# Reading a Nanobody Interface, One Swap at a Time

An arginine projects from a helix on our target, offering a binder both a positive charge and a long stem to rest against. The target is a CENP-V/GFA domain-containing protein from Alphaproteobacteria, and our binder is a 112-residue nanobody.

Target sequence: MSKAKTRHTGGCGCGAIRYRIDEAPLSSGICHCQTCRKVASAPTLPFVTFPVRTLVYEQGAPRAFASSKGVVRTFCGSCGSPLGYQNDADPGLIDIMTVSLDEPDEYHPTFHVWTSEKVSWDVICDNLPAHPKSRP

Starting nanobody: EVQLVESGGGLVQAGGSLRLSCVASGIDISRRAMAWYRQPPGNERDWVATIDLEGTDYADSVKGRFTVSRDNAKNTLYLQMNSLEPEDTATYYCWDFRHAIWGQGTLVTVSS

Computed backbone of the complex, before any changes:
């Protein structure tokens, strides 16, 4: 008996971009690194990892920004919403910004990364694993 | 500079076949997710097919009729379109997820 697939949907703040993903997430985390903070203009950037093949843009398409060697970030060209992150070290994966998903409460983070770069006033109050840099 | 150039479109009768090509330059497509989209006249772009290292996926409307593939030696993405229907009439675009770029498109017209 096959399980029913759960469809994941999201988009940017202005509605120009809508996407869907028809696979379960592979992981969910919170990044505290300086690049994520600046790109999002926020103290953290939560993300959900999916296979990139499963991502379909139903409306619009993002623009891309090369943020460092091997790393590309996608965003809405109309409103600036950050939407995705891809690293050449993991070419089949895309991190989708958790809060661009329509039901962000469904994607509970299970770890923190780059806490060595966290802003001091943004206090972590959970018991999740907290890695000073990337996960091993 | 990253560039995608589609070709192979044209006029074909219903039931016919075409193979579209998307030649990439400035990137190596062999390890990356690539997709085909199409834009019917007067409509928005619709997803058609996606390929990466682990497999392919297709829109329901084209399953069993279209096949996406690639030739790594030529850095070229293909879309084999069989059993074409008038509803397949559109400009076809290849899409590179990593660079978020489109090609210029190639027009396919399917006459009844």

Nothing here has been measured: every structure and every effect on binding is a model's prediction. Residues are numbered sequentially along each chain, with no antibody numbering scheme.

That arginine is the target's R53, and the nanobody meets it with its second binding loop, CDR2. CDR1 reaches target V52 and D88, while CDR3 and the framework lie across neighbouring strands. We compare each mutant with the reference, meaning the best design so far.

## 1. F97→R

Binder F97, in CDR3, rests against target V52, L55 and Y57. What do you predict F97→R does to complex formation?

It is predicted to be strongly disfavoured, so the reference stands. The mutant has no reliable placement on the target, probably because a flexible, charged side chain suits this hydrophobic patch poorly.

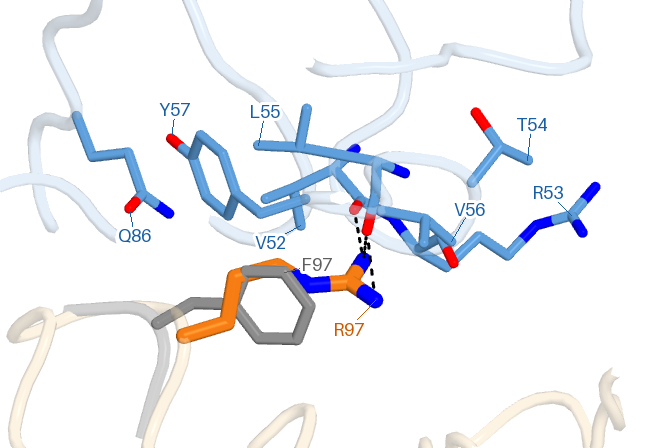
F97→R, with the old side chain gray, the new one orange, and target residues including V52, L55 and Y57 blue. Dashes in these pictures mark polar contacts in a single prediction; the discussion ignores those that don't recur across predictions.

## 2. F97→W

Take the same ring, on the same target patch. True or false: with F97→W, the nanobody no longer binds as well as the reference?

True, it is predicted to bind far less well, and we keep phenylalanine. No convincing bound arrangement emerges. Tryptophan is also aromatic, so its larger double ring is the likely difficulty.

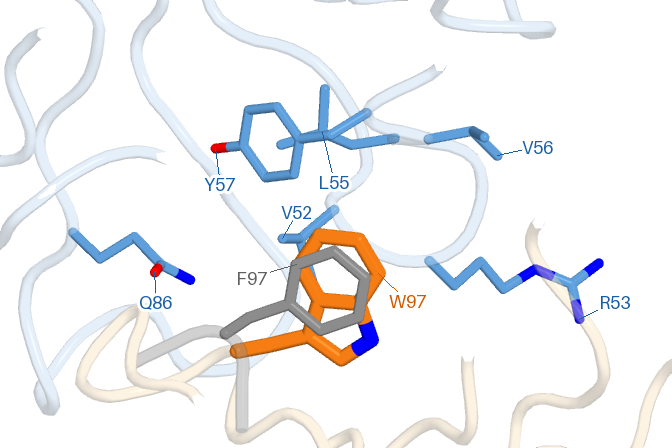
F97→W beside target V52, L55, Y57 and Q86.

## 3. A100→M

Binder A100, also in CDR3, lies against target R63 and A64. Can you tell me what A100→M does to affinity?

It lowers predicted affinity, so alanine stays. Methionine keeps target A64 and reaches Y57, P62 and T74, but leaves R63. Meanwhile binder A33 loses target V52, and binder W95 loses target P62. The longer side chain seems to win its contacts at the expense of others.

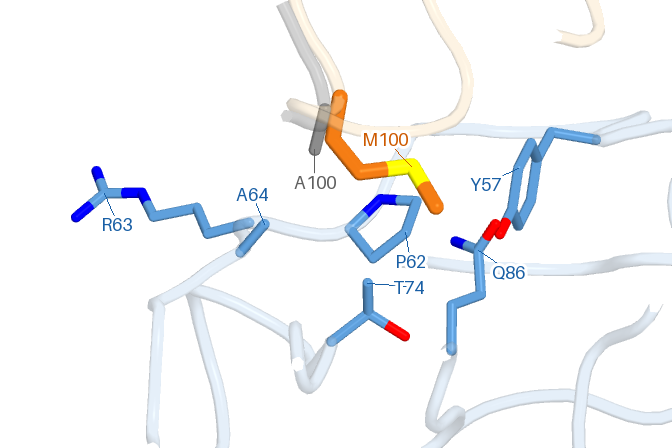
A100→M among target Y57, P62, R63, A64 and T74.

## 4. A100→Y

Suppose a colleague brings you A100→Y, which replaces that small methyl group against target R63 and A64. Is this a better binder than the reference?

No, it is predicted to be much poorer, and we set it aside. It cannot be placed with confidence. Together with methionine, this suggests that the position has little room for bulk.

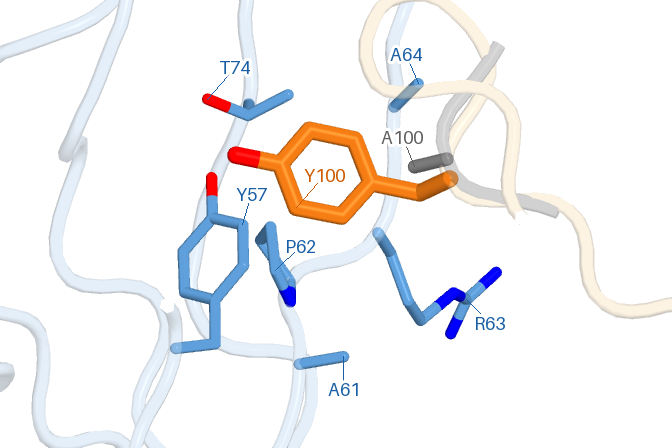
A100→Y, overlaid on the earlier pose, near target P62, R63 and A64.

## 5. E54→R

Binder E54, in CDR2, makes no lasting contact with the target. True or false: E54→R makes a weaker binder?

False, predicted binding strengthens, and this mutant becomes the reference. The new arginine only grazes target R53, but binder D57 gains a salt bridge to that residue, while binder F97 loses target Y57. Removing an acid may help the loop settle differently, though the contacts leave the cause open.

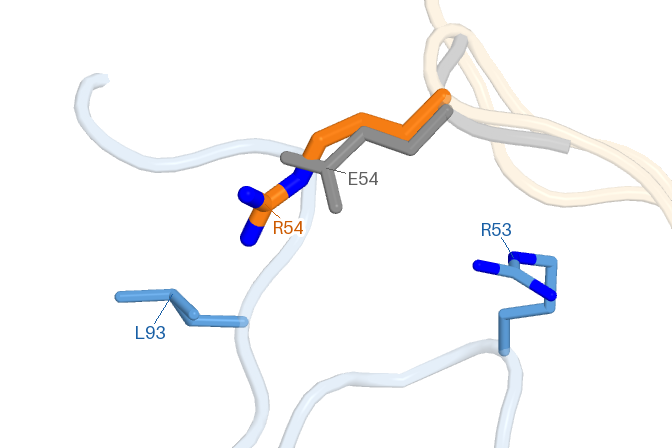
E54→R with target R53 and L93.

## 6. D52→N

Binder D52, in CDR2, leans on target R53 and forms a salt bridge with it. Would D52→N hurt how the nanobody sticks?

Yes, it is predicted to hurt badly, so we retain aspartate. The model finds no dependable complex. Asparagine is similar in size but neutral, which suggests that this spot needs aspartate's short, charged side chain.

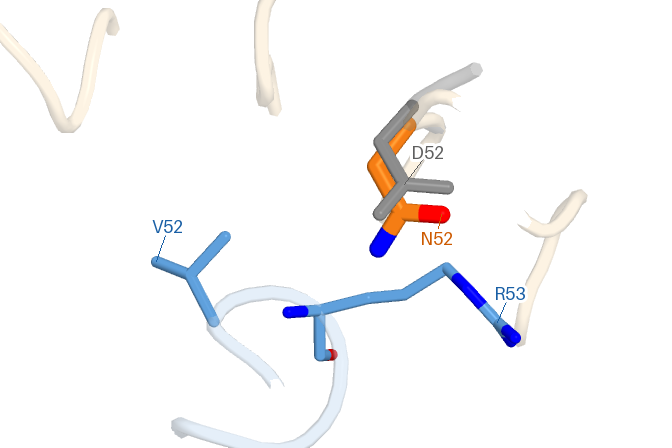
D52→N, overlaid on the earlier pose, beside target V52 and R53.

## 7. D57→K

Binder D57, in the same loop, now also lies against target R53 and pairs with its charge. How do you expect D57→K to affect complex formation?

Complex formation is predicted to be favoured, and K57 joins R54 in the reference. Lysine still rests against target R53, bringing like charges close, and binder D52 loses its salt bridge. These contacts do not explain the gain; simple charge pairing would point the other way.

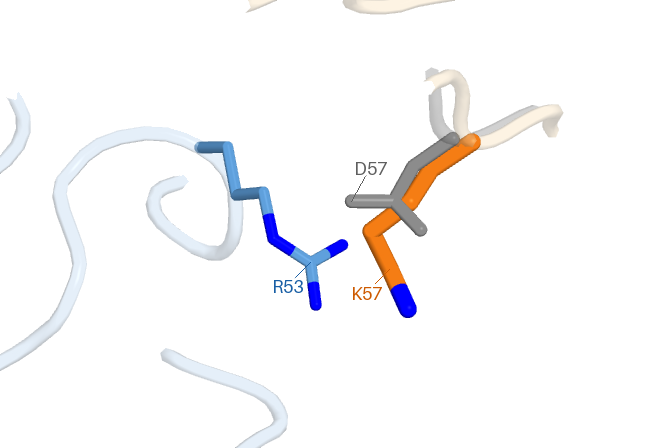
D57→K next to target R53.

## 8. R32→E

Binder R32, in CDR1, forms a salt bridge with D88 on a target loop. True or false: with R32→E, binding falls short of the reference?

True, by a wide predicted margin, so the swap is dropped. The nanobody adopts a different pose, where glutamate merely brushes target A4. Repulsion from target D88 plausibly disfavours the original arrangement.

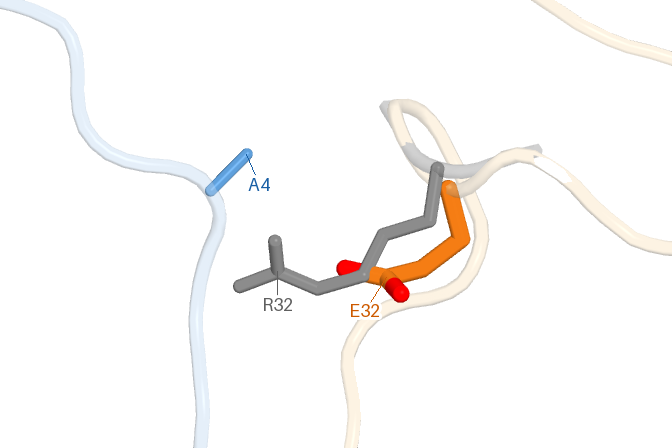
R32→E near target A4, with the old binder overlaid on the new pose.

## 9. R54→N

In the current reference, binder R54 sits against target R53, positive beside positive. What does R54→N do to affinity?

It leaves predicted affinity about unchanged, and the reference keeps arginine. Asparagine hardly reaches target R53. Binder D52 recovers its salt bridge, binder K57 meets target T54, and binder F97 regains target Y57, all without net benefit. Since a neutral residue serves as well, the earlier gain here may owe more to losing glutamate than to adding arginine.

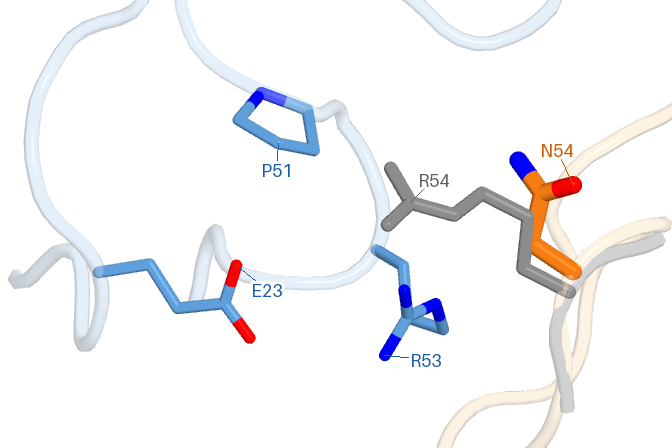
R54→N with target E23, P51 and R53.

## 10. F97→Y

Binder F97 now contacts target V52 and L55 and makes a backbone hydrogen bond to target Q86. Help me check this one: is the F97→Y version a better binder than the reference?

No, they are predicted to be on par, and F97 stays. Tyrosine preserves those contacts, reaches target Y57 and hydrogen-bonds to the backbone of target L55; binder D52 also regains its salt bridge. The patch apparently accepts either single ring, with the hydroxyl perhaps only repaying the cost of leaving water.

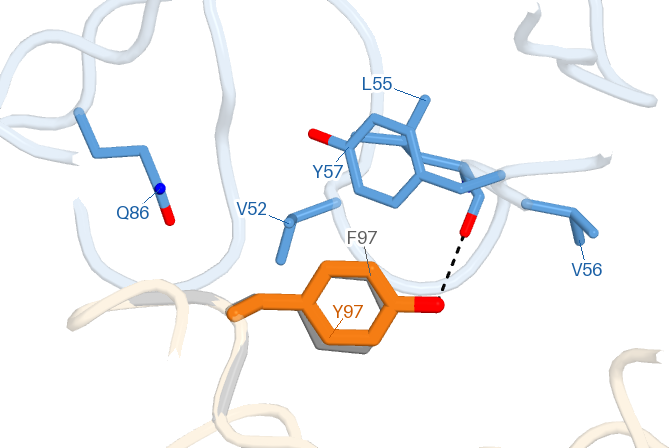
F97→Y among target V52, L55, Y57 and Q86.

## 11. F97→W with R54 and K57

We return to F97→W, now with CDR2 altered and the phenylalanine touching target V52, L55 and Q86. True or false: the swap weakens this binder?

True, modelled binding becomes far weaker, and the reference holds. This time tryptophan does sit on target V52 and L55, but the backbone bond to target Q86 disappears, while binder K57 gains a salt bridge to target E23. The bigger ring may push the loop out of position.

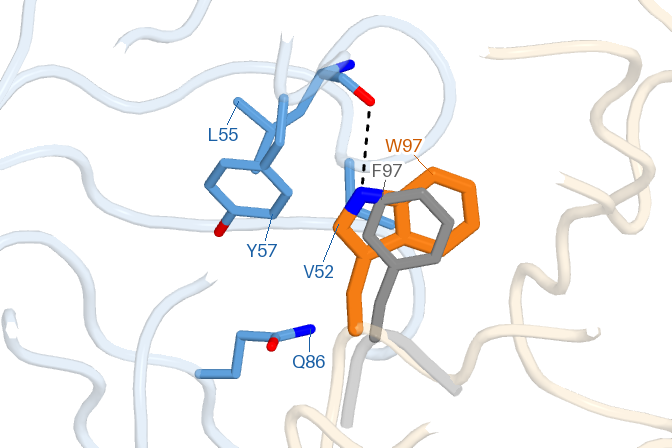
F97→W with target V52, L55, Y57 and Q86.

## 12. D52→E

Binder D52 still touches target R53, though without a salt bridge in this reference. Would D52→E, which lengthens the acid by one carbon, hurt binding?

Yes, the predicted damage is severe, so aspartate remains. The mutant finds no trustworthy position on the target. With asparagine and glutamate both failing, we can infer that length and charge each matter.

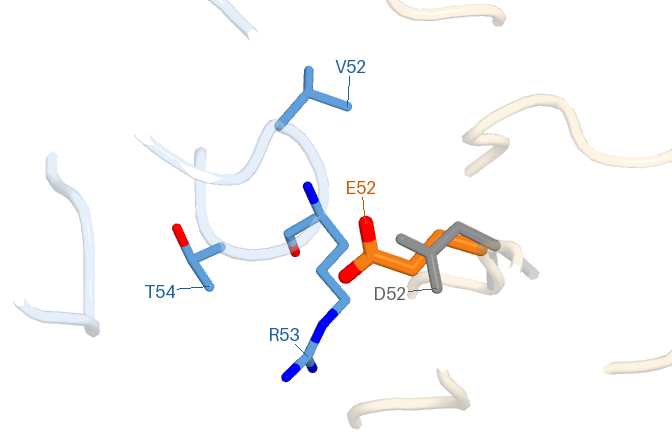
D52→E, overlaid on the earlier pose, near target V52, R53 and T54.

## 13. R32→Y

Back in CDR1, binder R32 holds its salt bridge with target D88. What is your prediction for complex formation after R32→Y?

The model favours it, and Y32 enters the reference. Tyrosine hydrogen-bonds to target D88 and lies against both D88 and P91. Binder R31 gains a hydrogen bond to the backbone of target D88, binder D52 recovers its salt bridge, and binder F97 regains target Y57. The charges of binder K57 and target R53 also no longer sit close.

Unlike glutamate, tyrosine can donate a hydrogen bond to the acid while offering a ring to the proline, which probably accounts for the benefit.

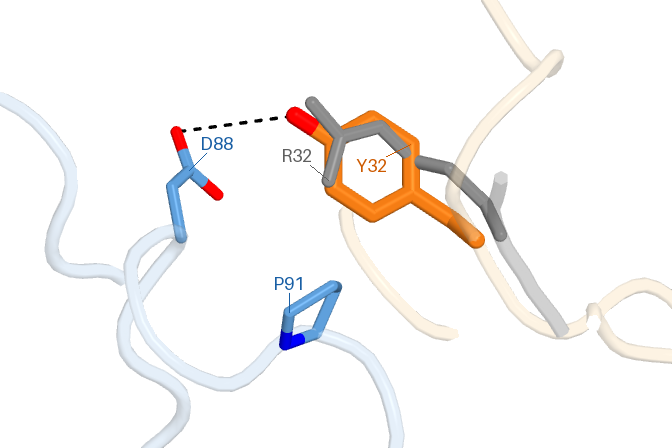
R32→Y beside target D88 and P91.

## 14. F97→D

Binder F97 again touches target V52, L55 and Y57, with its backbone bond to target Q86 intact. True or false: after F97→D, the nanobody no longer matches the reference?

True, it is expected to bind far worse, and we discard the swap. No credible complex appears. As with arginine, the likely cost is burying a charge where a hydrophobic ring fits.

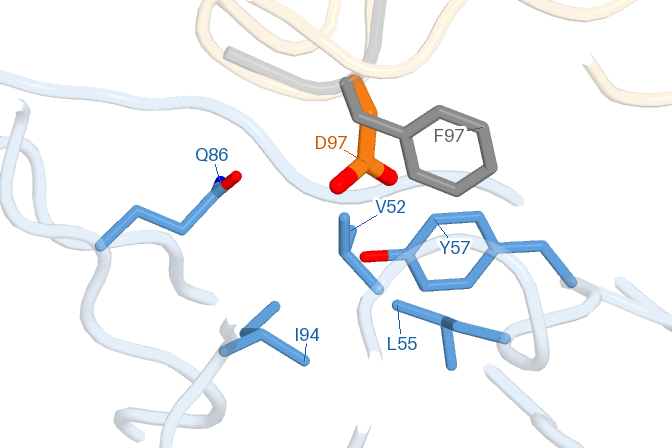
F97→D, overlaid on the earlier pose, among target V52, L55, Y57 and Q86.

## 15. R31→Q

Binder R31, in CDR1, hydrogen-bonds to the backbone of target D88. Tell me, what does R31→Q do to affinity?

It sharply lowers predicted affinity, so arginine stays. Glutamine loses that bond and only skims target P91. Binder Y32 slips off that proline, binder D52 loses its salt bridge, and binder F97 loses its bond to target Q86. With losses in all three loops, R31 appears to help seat the whole nanobody.

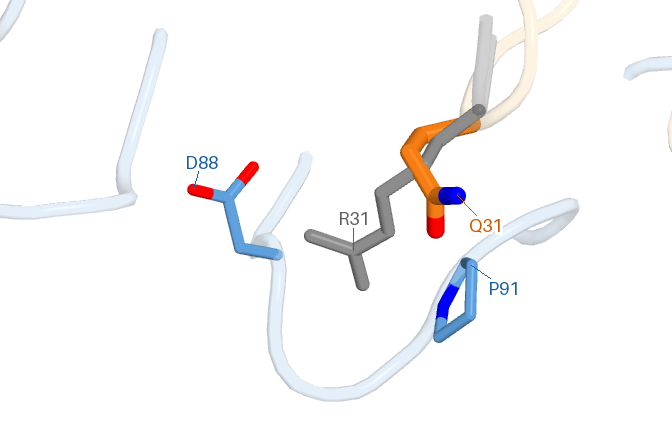
R31→Q near target D88 and P91.

## What this target wants

The best design carries E54→R, D57→K and R32→Y. It is predicted to bind far better than the starting nanobody, through a confidently modelled interface.

Final nanobody: EVQLVESGGGLVQAGGSLRLSCVASGIDISRYAMAWYRQPPGNERDWVATIDLRGTKYADSVKGRFTVSRDNAKNTLYLQMNSLEPEDTATYYCWDFRHAIWGQGTLVTVSS

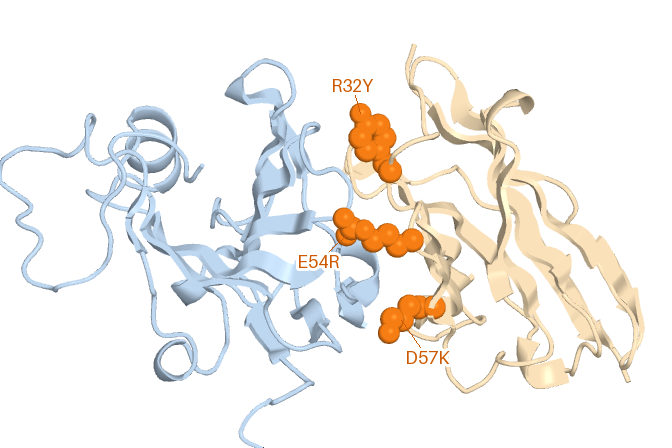
The final complex, with the target pale blue, the binder pale orange and the side chains that differ from the start as orange spheres.

The predictions favour a single aromatic ring at binder position 97, against target V52, L55 and Y57. Phenylalanine and tyrosine serve about equally; avoid tryptophan, arginine and aspartate. At binder position 100, facing target R63 and A64, they prefer small alanine to methionine or tyrosine.

Around target R53, they favour aspartate at binder position 52, where even asparagine and glutamate fare badly. Yet more acid is not better: lysine outperforms aspartate at binder position 57, and arginine outperforms glutamate at 54, where asparagine does about as well as arginine.

At the target loop bearing D88 and P91, they favour binder R31 for its bond to the backbone and Y32 for its hydrogen bond and ring. Avoid glutamine at 31 and glutamate at 32.

Binder A33, Y37, W47, T50, W95, R98 and W102 complete the modelled interface, though no mutant tests them. Overall, the predictions favour side chains that fit their place without disturbing their neighbours, and extra contacts or opposite charges alone are no guarantee of that.